The target is a toxin SymE-like domain-containing protein from Comamonadaceae.

Target sequence: MNTETVNNTGIRIGHFYKVPRGFEMPFAGRWLKAVGHHAGCINFRAAAGNFLSLGNATAELLAKHADEVRVTSPKSFC

Starting minibinder: MKKRYAVFADANGKSRPIPFRTLDELLAKLERELKDSPASYDEVRAQLVMAWRERRKIFILFRDSDGNQMMVVLDPNSANLKPFKKYRLLQ

Co-folded model of the target and the binder:
């Protein structure tokens, strides 16, 4: 799905979000790429080909508190 | 059918393996674990089906009905997924 902001979370598909190191979640301090949503969750691609699925509330916190947001792939993502 | 393991991490950060032979068995076990949070189970099930079908490792971070943060991890390509004590990707 390549539409606008998903469920008002602030996550934009195709954008990259750097997870704050203080978050209690997988990939803290790492980059995630928003790749779509499915069944009320937003799906992210992480390093090494892993997927991370976040419910809308957690995705909203990521969008609000991400250390950085980029429209292009960071070098450390791949 | 070969025995596989998913990982379930509860709100206290403790994780444990869930043995299964088929995806349906895993889903049935998770439905029991989340019997008090059926909406959360529905979300987790949908993501596991997608990950299984795409043969991709997935980390599913969700909340139960009480707001407790929980996680399920599935690796369709590995029979040896082991529990983590923390939410870190070191395997």
């Amino acid at each position: 799905m390549n539409t606008e902001t998903v469920n008002n979370t602030g996550i934009r598909i195709g954008h990259f979000y750097k997870v704050p190191r203080g978050f209690e979640m997988p990939f803290a301090g790492r980059w995630l790429k928003a790749v779509g949503h499915h069944a009320g969750c937003i799906n992210f691609r992480a390093a090494a080909g892993n997927f991370l699925s976040l419910g809308n509330a957690t995705a909203e916190l990521l969008a609000k508190h991400a250390d950085e947001v980029r429209v292009t792939s960071p070098k450390s993502f791949c | 059918m070969k025995k596989r393991y998913a990982v379930f991490a509860d709100a206290n950060g403790k994780s444990r393996p869930i043995p299964f032979r088929t995806l349906d068995e895993l889903l049935a076990k998770l439905e029991r674990e989340l019997k008090d949070s059926p909406a959360s189970y529905d979300e987790v099930r949908a993501q596991l089906v997608m990950a299984w079908r795409e043969r991709r490792k997935i980390f599913i971070l969700f909340r139960d009905s009480d707001g407790n943060q929980m996680m399920v991890v599935l690796d369709p390509n590995s029979a040896n997924l082991k529990p983590f004590k923390k939410y870190r990707l070191l395997q």

All structures here are computed, so every effect on binding is a prediction rather than a measurement.

What does p.Gln47Tyr + p.Ile60Glu do to the starting binder, our first reference? Gln47, in helix 2, lies against target Cys41 and hydrogen-bonds to the target's Asn43, Ser53 and His38 backbone. Ile60, in strand 3, rests on target Ser53.

Result: Predicted affinity falls sharply, and the binder has no reliable placement. A bulky ring probably disrupts the hydrogen bonds while glutamate puts a charge in a sheltered spot, though either could be responsible.

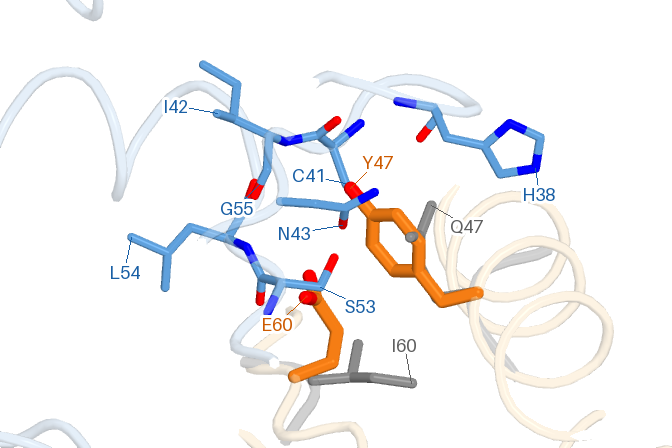
p.Gln47Tyr + p.Ile60Glu near target His38, Cys41, Asn43 and Ser53, with old side chains gray, new ones orange and target residues blue. Here and below, any dashes link polar atoms that lie close in one sampled model; a bond that most other predictions lack is treated as absent in the text.

How does p.Lys57Gln fare alone? Binder Lys57 sits in the loop before strand 3, its backbone hydrogen-bonded to that of target Phe51.

Result: This candidate is less likely to bind, by the model. Its position on the target becomes uncertain. Glutamine could make the same backbone bond, so that contact does not explain the loss.

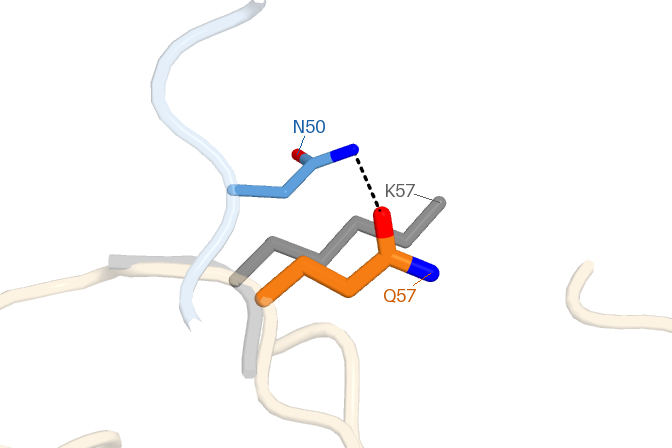
p.Lys57Gln beside target Asn50.

What about p.Ile58Glu + p.Tyr87Phe? In the binder, Ile58 of strand 3 leans on target Phe51, and loop residue Tyr87 covers target Met25 and Pro26.

Result: The modelled interface deteriorates badly, leaving no dependable arrangement. A carboxylate is a poor partner for an aromatic face, which makes Glu58 the likelier cause, although it is not tested alone.

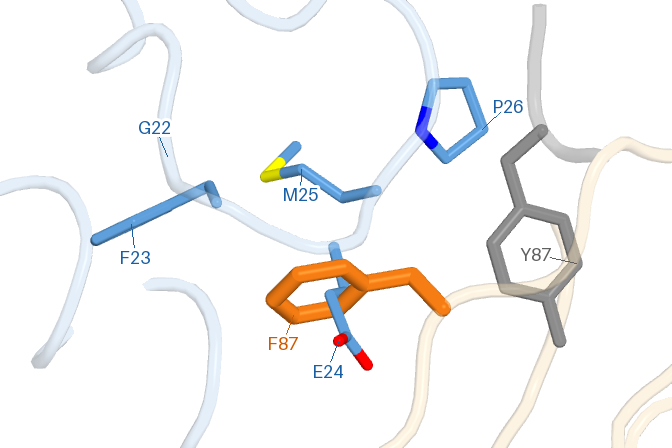
p.Tyr87Phe with the target stretch from Gly22 to Pro26.

How does the binder respond to p.Arg56Gly + p.Phe59Gln? Its loop residue Arg56 touches target Phe51, near the like charge of target Arg45. Phe59, in strand 3, nestles against target Pro26, Phe27 and Asn50 and shares backbone hydrogen bonds with target Phe51 and Ser53.

Result: There is a large fall in predicted affinity, and the model cannot settle on a complex. Glutamine probably leaves a hydrophobic patch poorly covered, and glycine may loosen the loop.

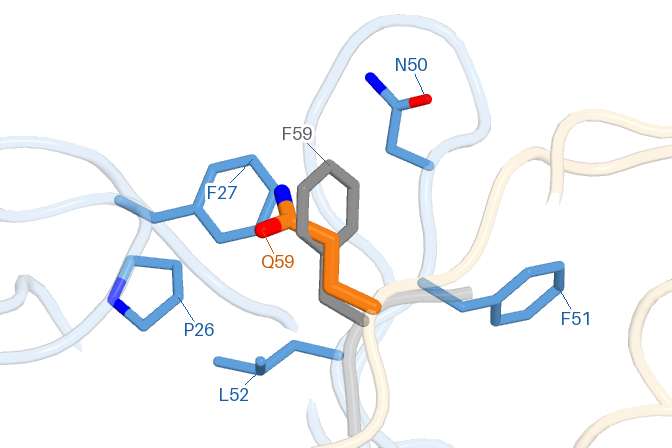
p.Phe59Gln among target Pro26, Phe27 and Asn50.

What happens with p.Lys57Phe + p.Phe59Gln? Both binder residues pair with the target strand through their backbones, and Phe59 also presses its ring against target Pro26 and Phe27.

Result: By the model, binding is far less likely. No clear docking emerges, suggesting that a ring at position 57 cannot stand in for the one at 59.

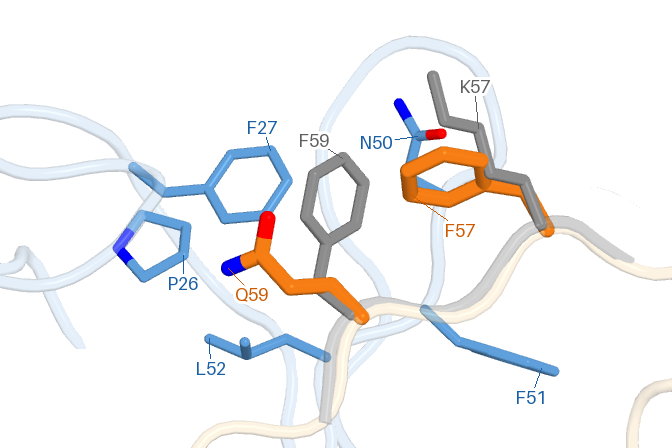
p.Lys57Phe + p.Phe59Gln near target Pro26, Phe27, Asn50 and Phe51.

Where does p.Glu54Lys + p.Tyr87Phe lead? Binder Glu54, in helix 2, only grazes target Phe51, while Tyr87 lies over target Met25 and Pro26.

Result: Predicted affinity rises, and this candidate becomes the reference. Lys54 now rests against target Phe51, while Phe87 has no consistent partner. Lysine may suit the aromatic ring better than glutamate does, but the credit cannot be divided between the mutations.

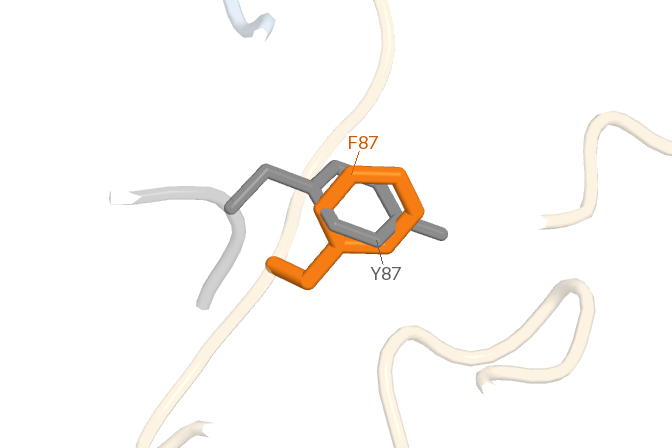
p.Tyr87Phe, with no target residue near enough to draw.

What is the effect of p.Arg56Glu + p.Phe59Asp? Binder Arg56 now touches target Gly49 and Phe51, and the Phe59 ring still meets target Pro26 and Phe27.

Result: The modelled interface deteriorates severely, and the binder's placement is unresolved. Burying aspartate against nonpolar residues should be costly, which fits the losses with glutamine at position 59, though Glu56 may contribute.

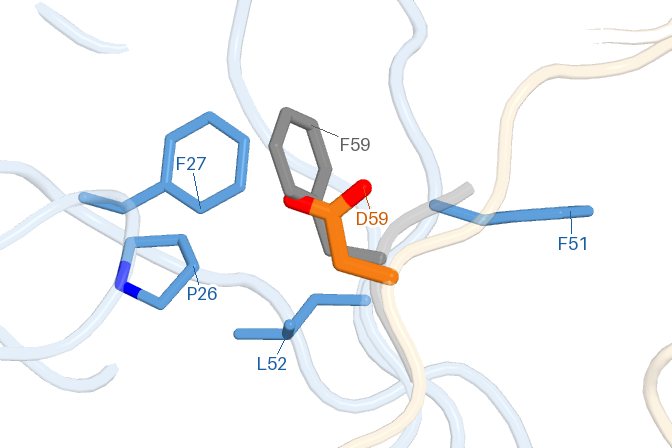
p.Phe59Asp among target Pro26, Phe27, Phe51 and Leu52.

And p.Arg56His + p.Leu90Pro? Binder Arg56 contacts target Gly49 and Phe51, while Leu90, in the C-terminal tail, sits against target Phe23.

Result: The modelled interface improves, and both mutations join the reference. His56 keeps target Phe51 and Pro90 keeps target Phe23. Binder Phe84 now reaches target Pro26, and Lys86 forms a salt bridge with target Glu24, while helix 2 gives up some packing against target Cys41 and Phe51. Proline may steady the tail, or histidine may ease repulsion near target Arg45; neither is isolated.

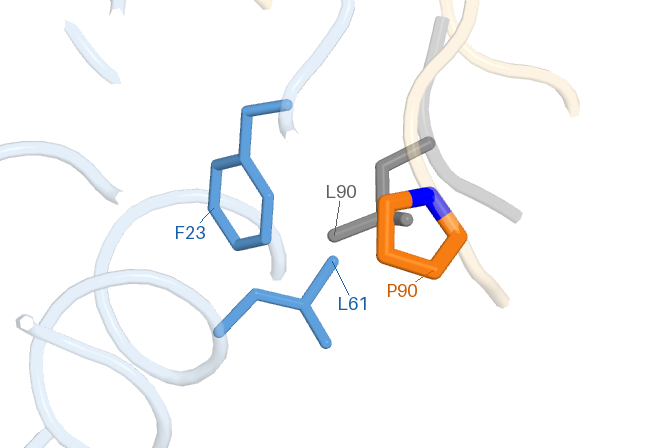
p.Leu90Pro beside the target's Phe23 and Leu61.

What follows from p.Glu43Gln + p.Phe87Leu? Binder Glu43, in helix 2, skims target Ala39, Gly40 and Cys41. In this reference, Phe87 touches target Met25.

Result: Predicted affinity falls. Gln43 settles against target Cys41, but Leu87 merely brushes target Glu24, and binder Phe84 leaves target Pro26. Looser tail packing may outweigh the new helix contact.

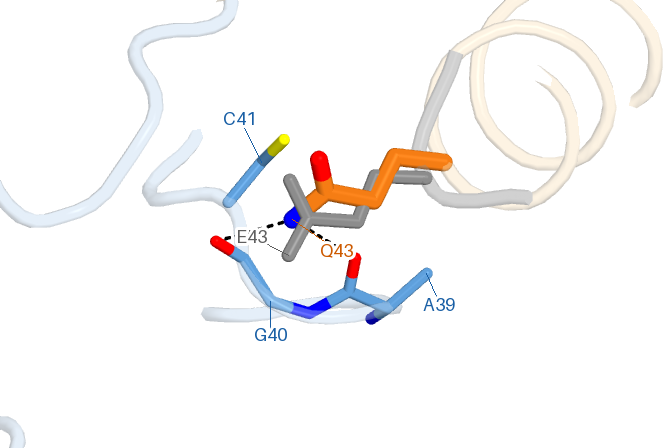
p.Glu43Gln next to target Ala39, Gly40 and Cys41.

How does p.Ile58Phe + p.Arg63Gly compare? Both sit in binder strand 3, Ile58 against target Phe51 and Ser53, and Arg63 against target Ala57.

Result: The model rates this candidate much less likely to bind and cannot place it with certainty. The ring may crowd target Phe51, and glycine may destabilize the pairing strand.

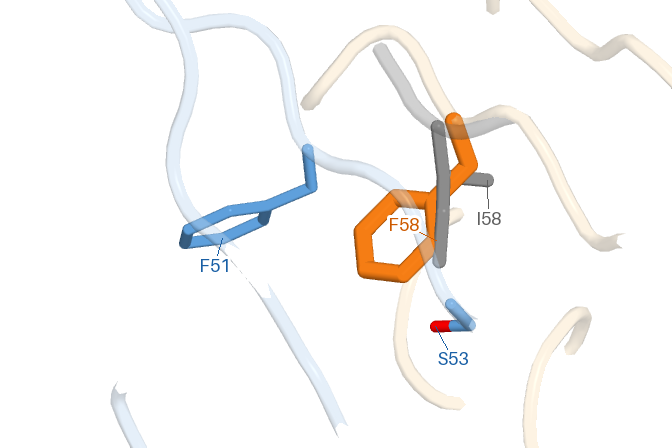
p.Ile58Phe with target Phe51 and Ser53.

What does p.Phe59Val + p.Phe62Leu change? In that same binder strand, Phe59 contacts target Pro26, Phe27, Asn50 and Leu52, while Phe62 hardly reaches target Thr58.

Result: The modelled interface deteriorates. Val59 keeps the backbone bonds and hydrophobic partners but loses target Asn50, and Leu62 stays peripheral. Binder Gln69 and Phe87 also let go of target Thr58 and Met25, respectively. A small nonpolar residue at 59 seems to preserve docking better than polar ones, though the accompanying mutations differ.

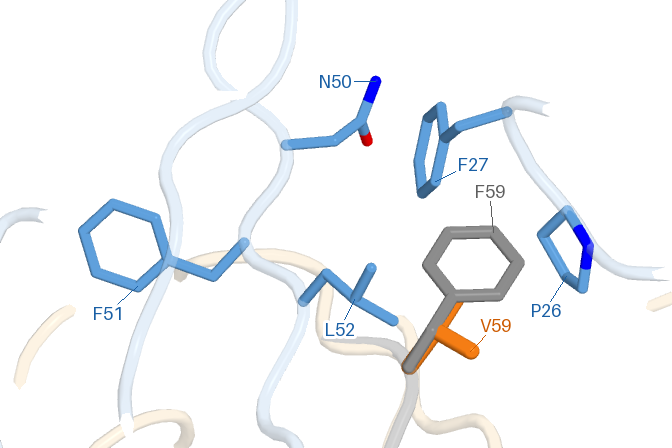
p.Phe59Val among target Pro26, Phe27, Asn50 and Leu52.

What about p.Ala46Gly + p.Gln47Phe, in binder helix 2? Ala46 lightly touches target His38 and Ala39, while Gln47 hydrogen-bonds to the target's Ser53 and His38 backbone.

Result: Predicted affinity falls steeply, with no trustworthy complex. As with tyrosine earlier, a ring probably cannot reproduce glutamine's hydrogen bonds, and glycine may also weaken the helix.

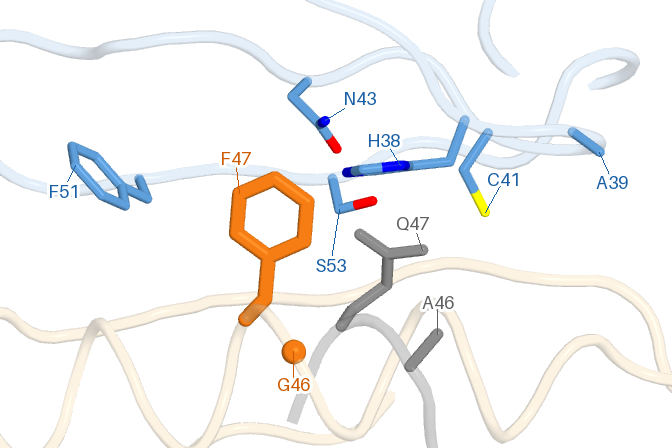
p.Ala46Gly + p.Gln47Phe near target His38, Ala39, Cys41 and Ser53.

How does p.Phe62Trp + p.Gln69Val play out? Binder Phe62 grazes target Thr58, and Gln69, in strand 4, hydrogen-bonds to it.

Result: Binding becomes far less likely, by the model. Trp62 remains marginal, Val69 makes no lasting contact, and the tail loses its salt bridge and its contact with target Pro26. Valine's side chain cannot hydrogen-bond, which may explain part of the loss.

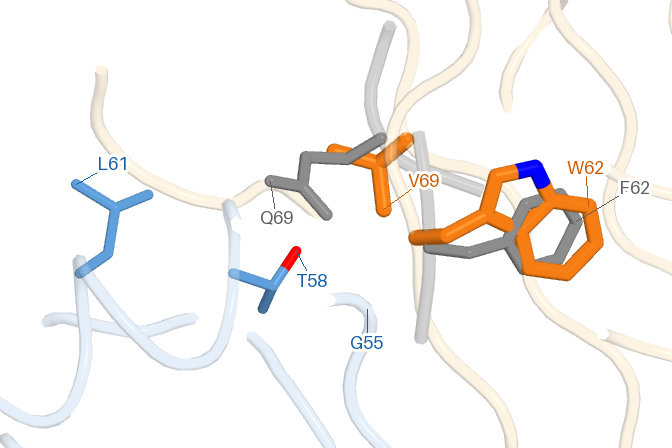
p.Phe62Trp + p.Gln69Val beside the target's Gly55, Thr58 and Leu61.

What comes of p.Ala46Ile + p.Leu61Lys? Binder Ala46 skims target His38 and Ala39. The binder's Leu61, in strand 3, contacts target Met25, Leu54 and Thr58, with backbone bonds to target Ser53 and Gly55.

Result: The modelled interface deteriorates greatly, and no convincing binding mode remains. Lysine's charge probably clashes with these largely nonpolar surroundings, and isoleucine could crowd the helix contact.

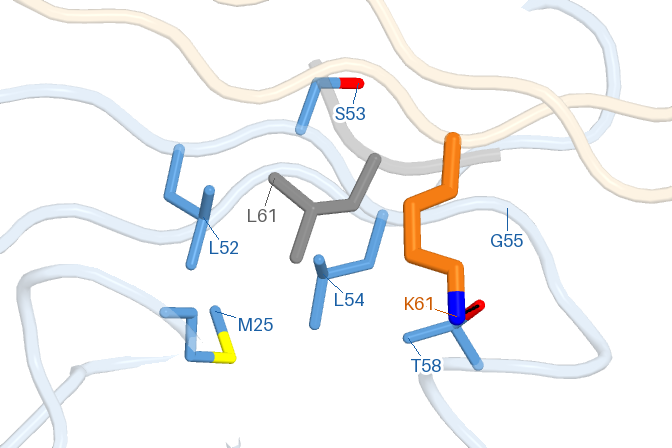
p.Leu61Lys among target Met25, Leu54, Gly55 and Thr58.

What does p.Glu43Lys do by itself? Binder Glu43 has only glancing contact with target Ala39, Gly40 and Cys41.

Result: Predicted affinity rises, and Lys43 is carried into the reference. It lies against target Cys41, while binder Met50 loses target His38. Glutamine also reached that cysteine, in a losing pair, so lysine's charge may matter alongside packing, although no salt bridge appears.

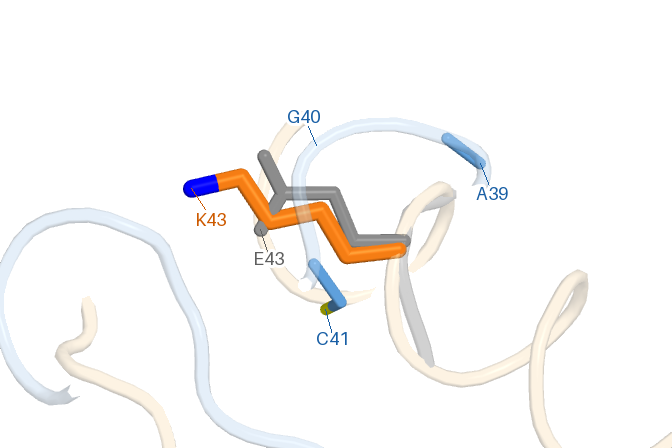
p.Glu43Lys next to target Ala39, Gly40 and Cys41.

How does p.Lys57Gln + p.Leu89Ile fare? Binder Lys57 now touches target Asn50 besides bonding to the target Phe51 backbone. Leu89, in the tail, rests on target Phe23 and Met25.

Result: A large fall in predicted affinity follows. Gln57 keeps the backbone bond but loses target Asn50. Ile89 retains both partners, yet binder Phe87 leaves target Met25, so the altered branching may disturb the tail.

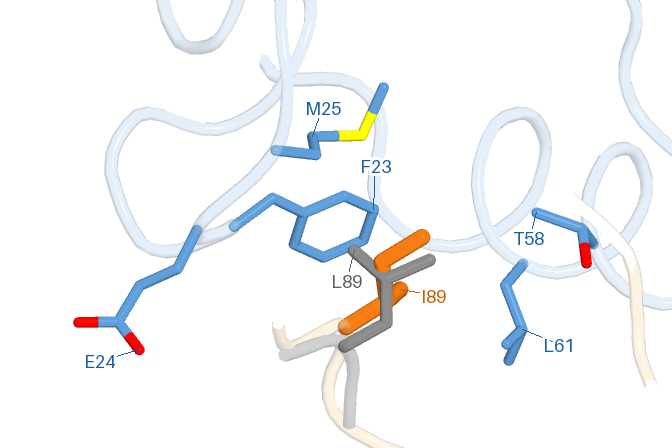
p.Leu89Ile near target Phe23, Glu24 and Met25.

What if the pair is p.Asp36Asn + p.Lys57Gln? Binder Asp36 is a loop residue with no regular target contact, while Lys57 meets target Asn50 and Phe51.

Result: The model finds this candidate less likely to bind. Asn36 stays unengaged, and Gln57 again loses target Asn50. Glutamine also hurt alone, before that contact was evident, so lysine probably contributes something further.

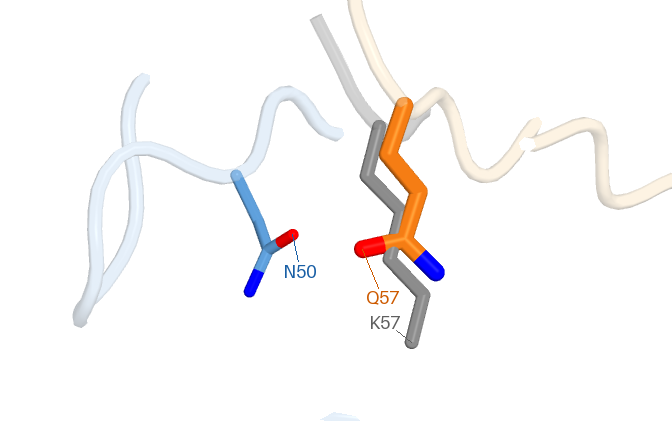
p.Lys57Gln with target Asn50.

What happens with p.Ile60Gln + p.Phe84Leu? Binder Ile60 sits against target Ser53, and Phe84, in the tail, against target Pro26.

Result: The modelled interface deteriorates sharply. Gln60 adds a hydrogen bond to target Ser53, but Leu84 has no stable contact. The new bond apparently cannot repay the lost ring or the cost of sheltering a polar group.

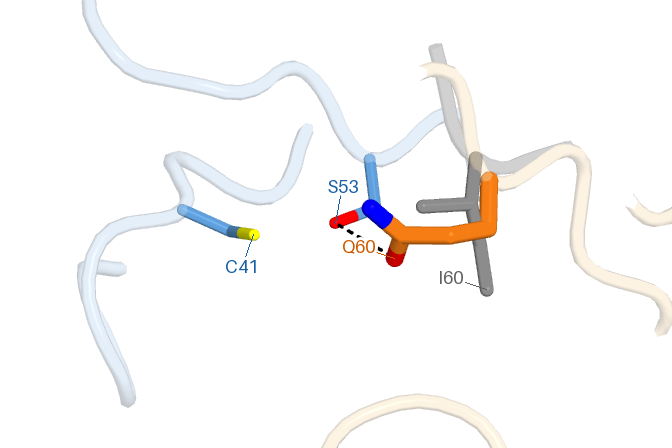
p.Ile60Gln beside target Cys41 and Ser53.

The best design overall carries p.Glu43Lys + p.Glu54Lys + p.Arg56His + p.Tyr87Phe + p.Leu90Pro. Its interface is confidently modelled, and it is predicted to be far more likely to bind than the start.

Final sequence: MKKRYAVFADANGKSRPIPFRTLDELLAKLERELKDSPASYDKVRAQLVMAWRKRHKIFILFRDSDGNQMMVVLDPNSANLKPFKKFRLPQ

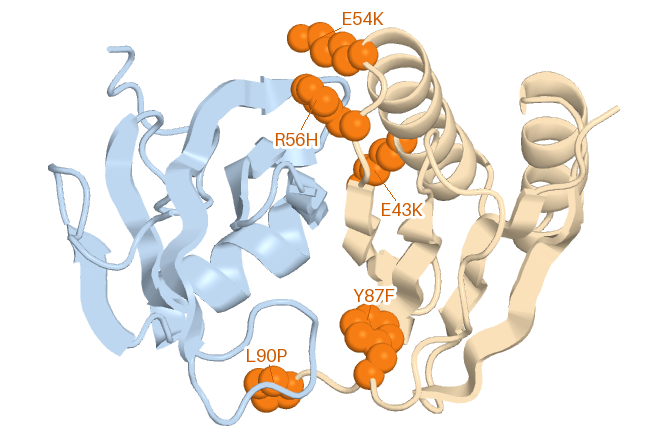
The whole final complex, with the target pale blue, the binder pale orange and side chains that differ from the start as orange spheres.

So what does this target want? The predictions favor a binder whose residues 57, 59 and 61 pair backbones with target Phe51, Ser53 and Gly55. Nonpolar side chains line that pairing: Phe59 against target Pro26 and Phe27, binder Leu61 against target Met25 and Leu54, and Ile58 and Ile60 over target Ser53. Single mutations support lysine over glutamine at binder position 57, and over glutamate at 43.

The other preferences are inferred from paired mutations. Binder Gln47 supplies hydrogen bonds to target His38 and Ser53, and Gln69 to target Thr58. In the tail, Phe84, Phe87, Leu89 and Pro90 cover target Phe23, Met25 and Pro26, while Lys86 pairs with target Glu24. The predictions argue against polar or charged residues at binder positions 58 to 61, aromatic rings at 47 or 58, glycine in the contacting helix or strand, and trading the tail's rings for leucine.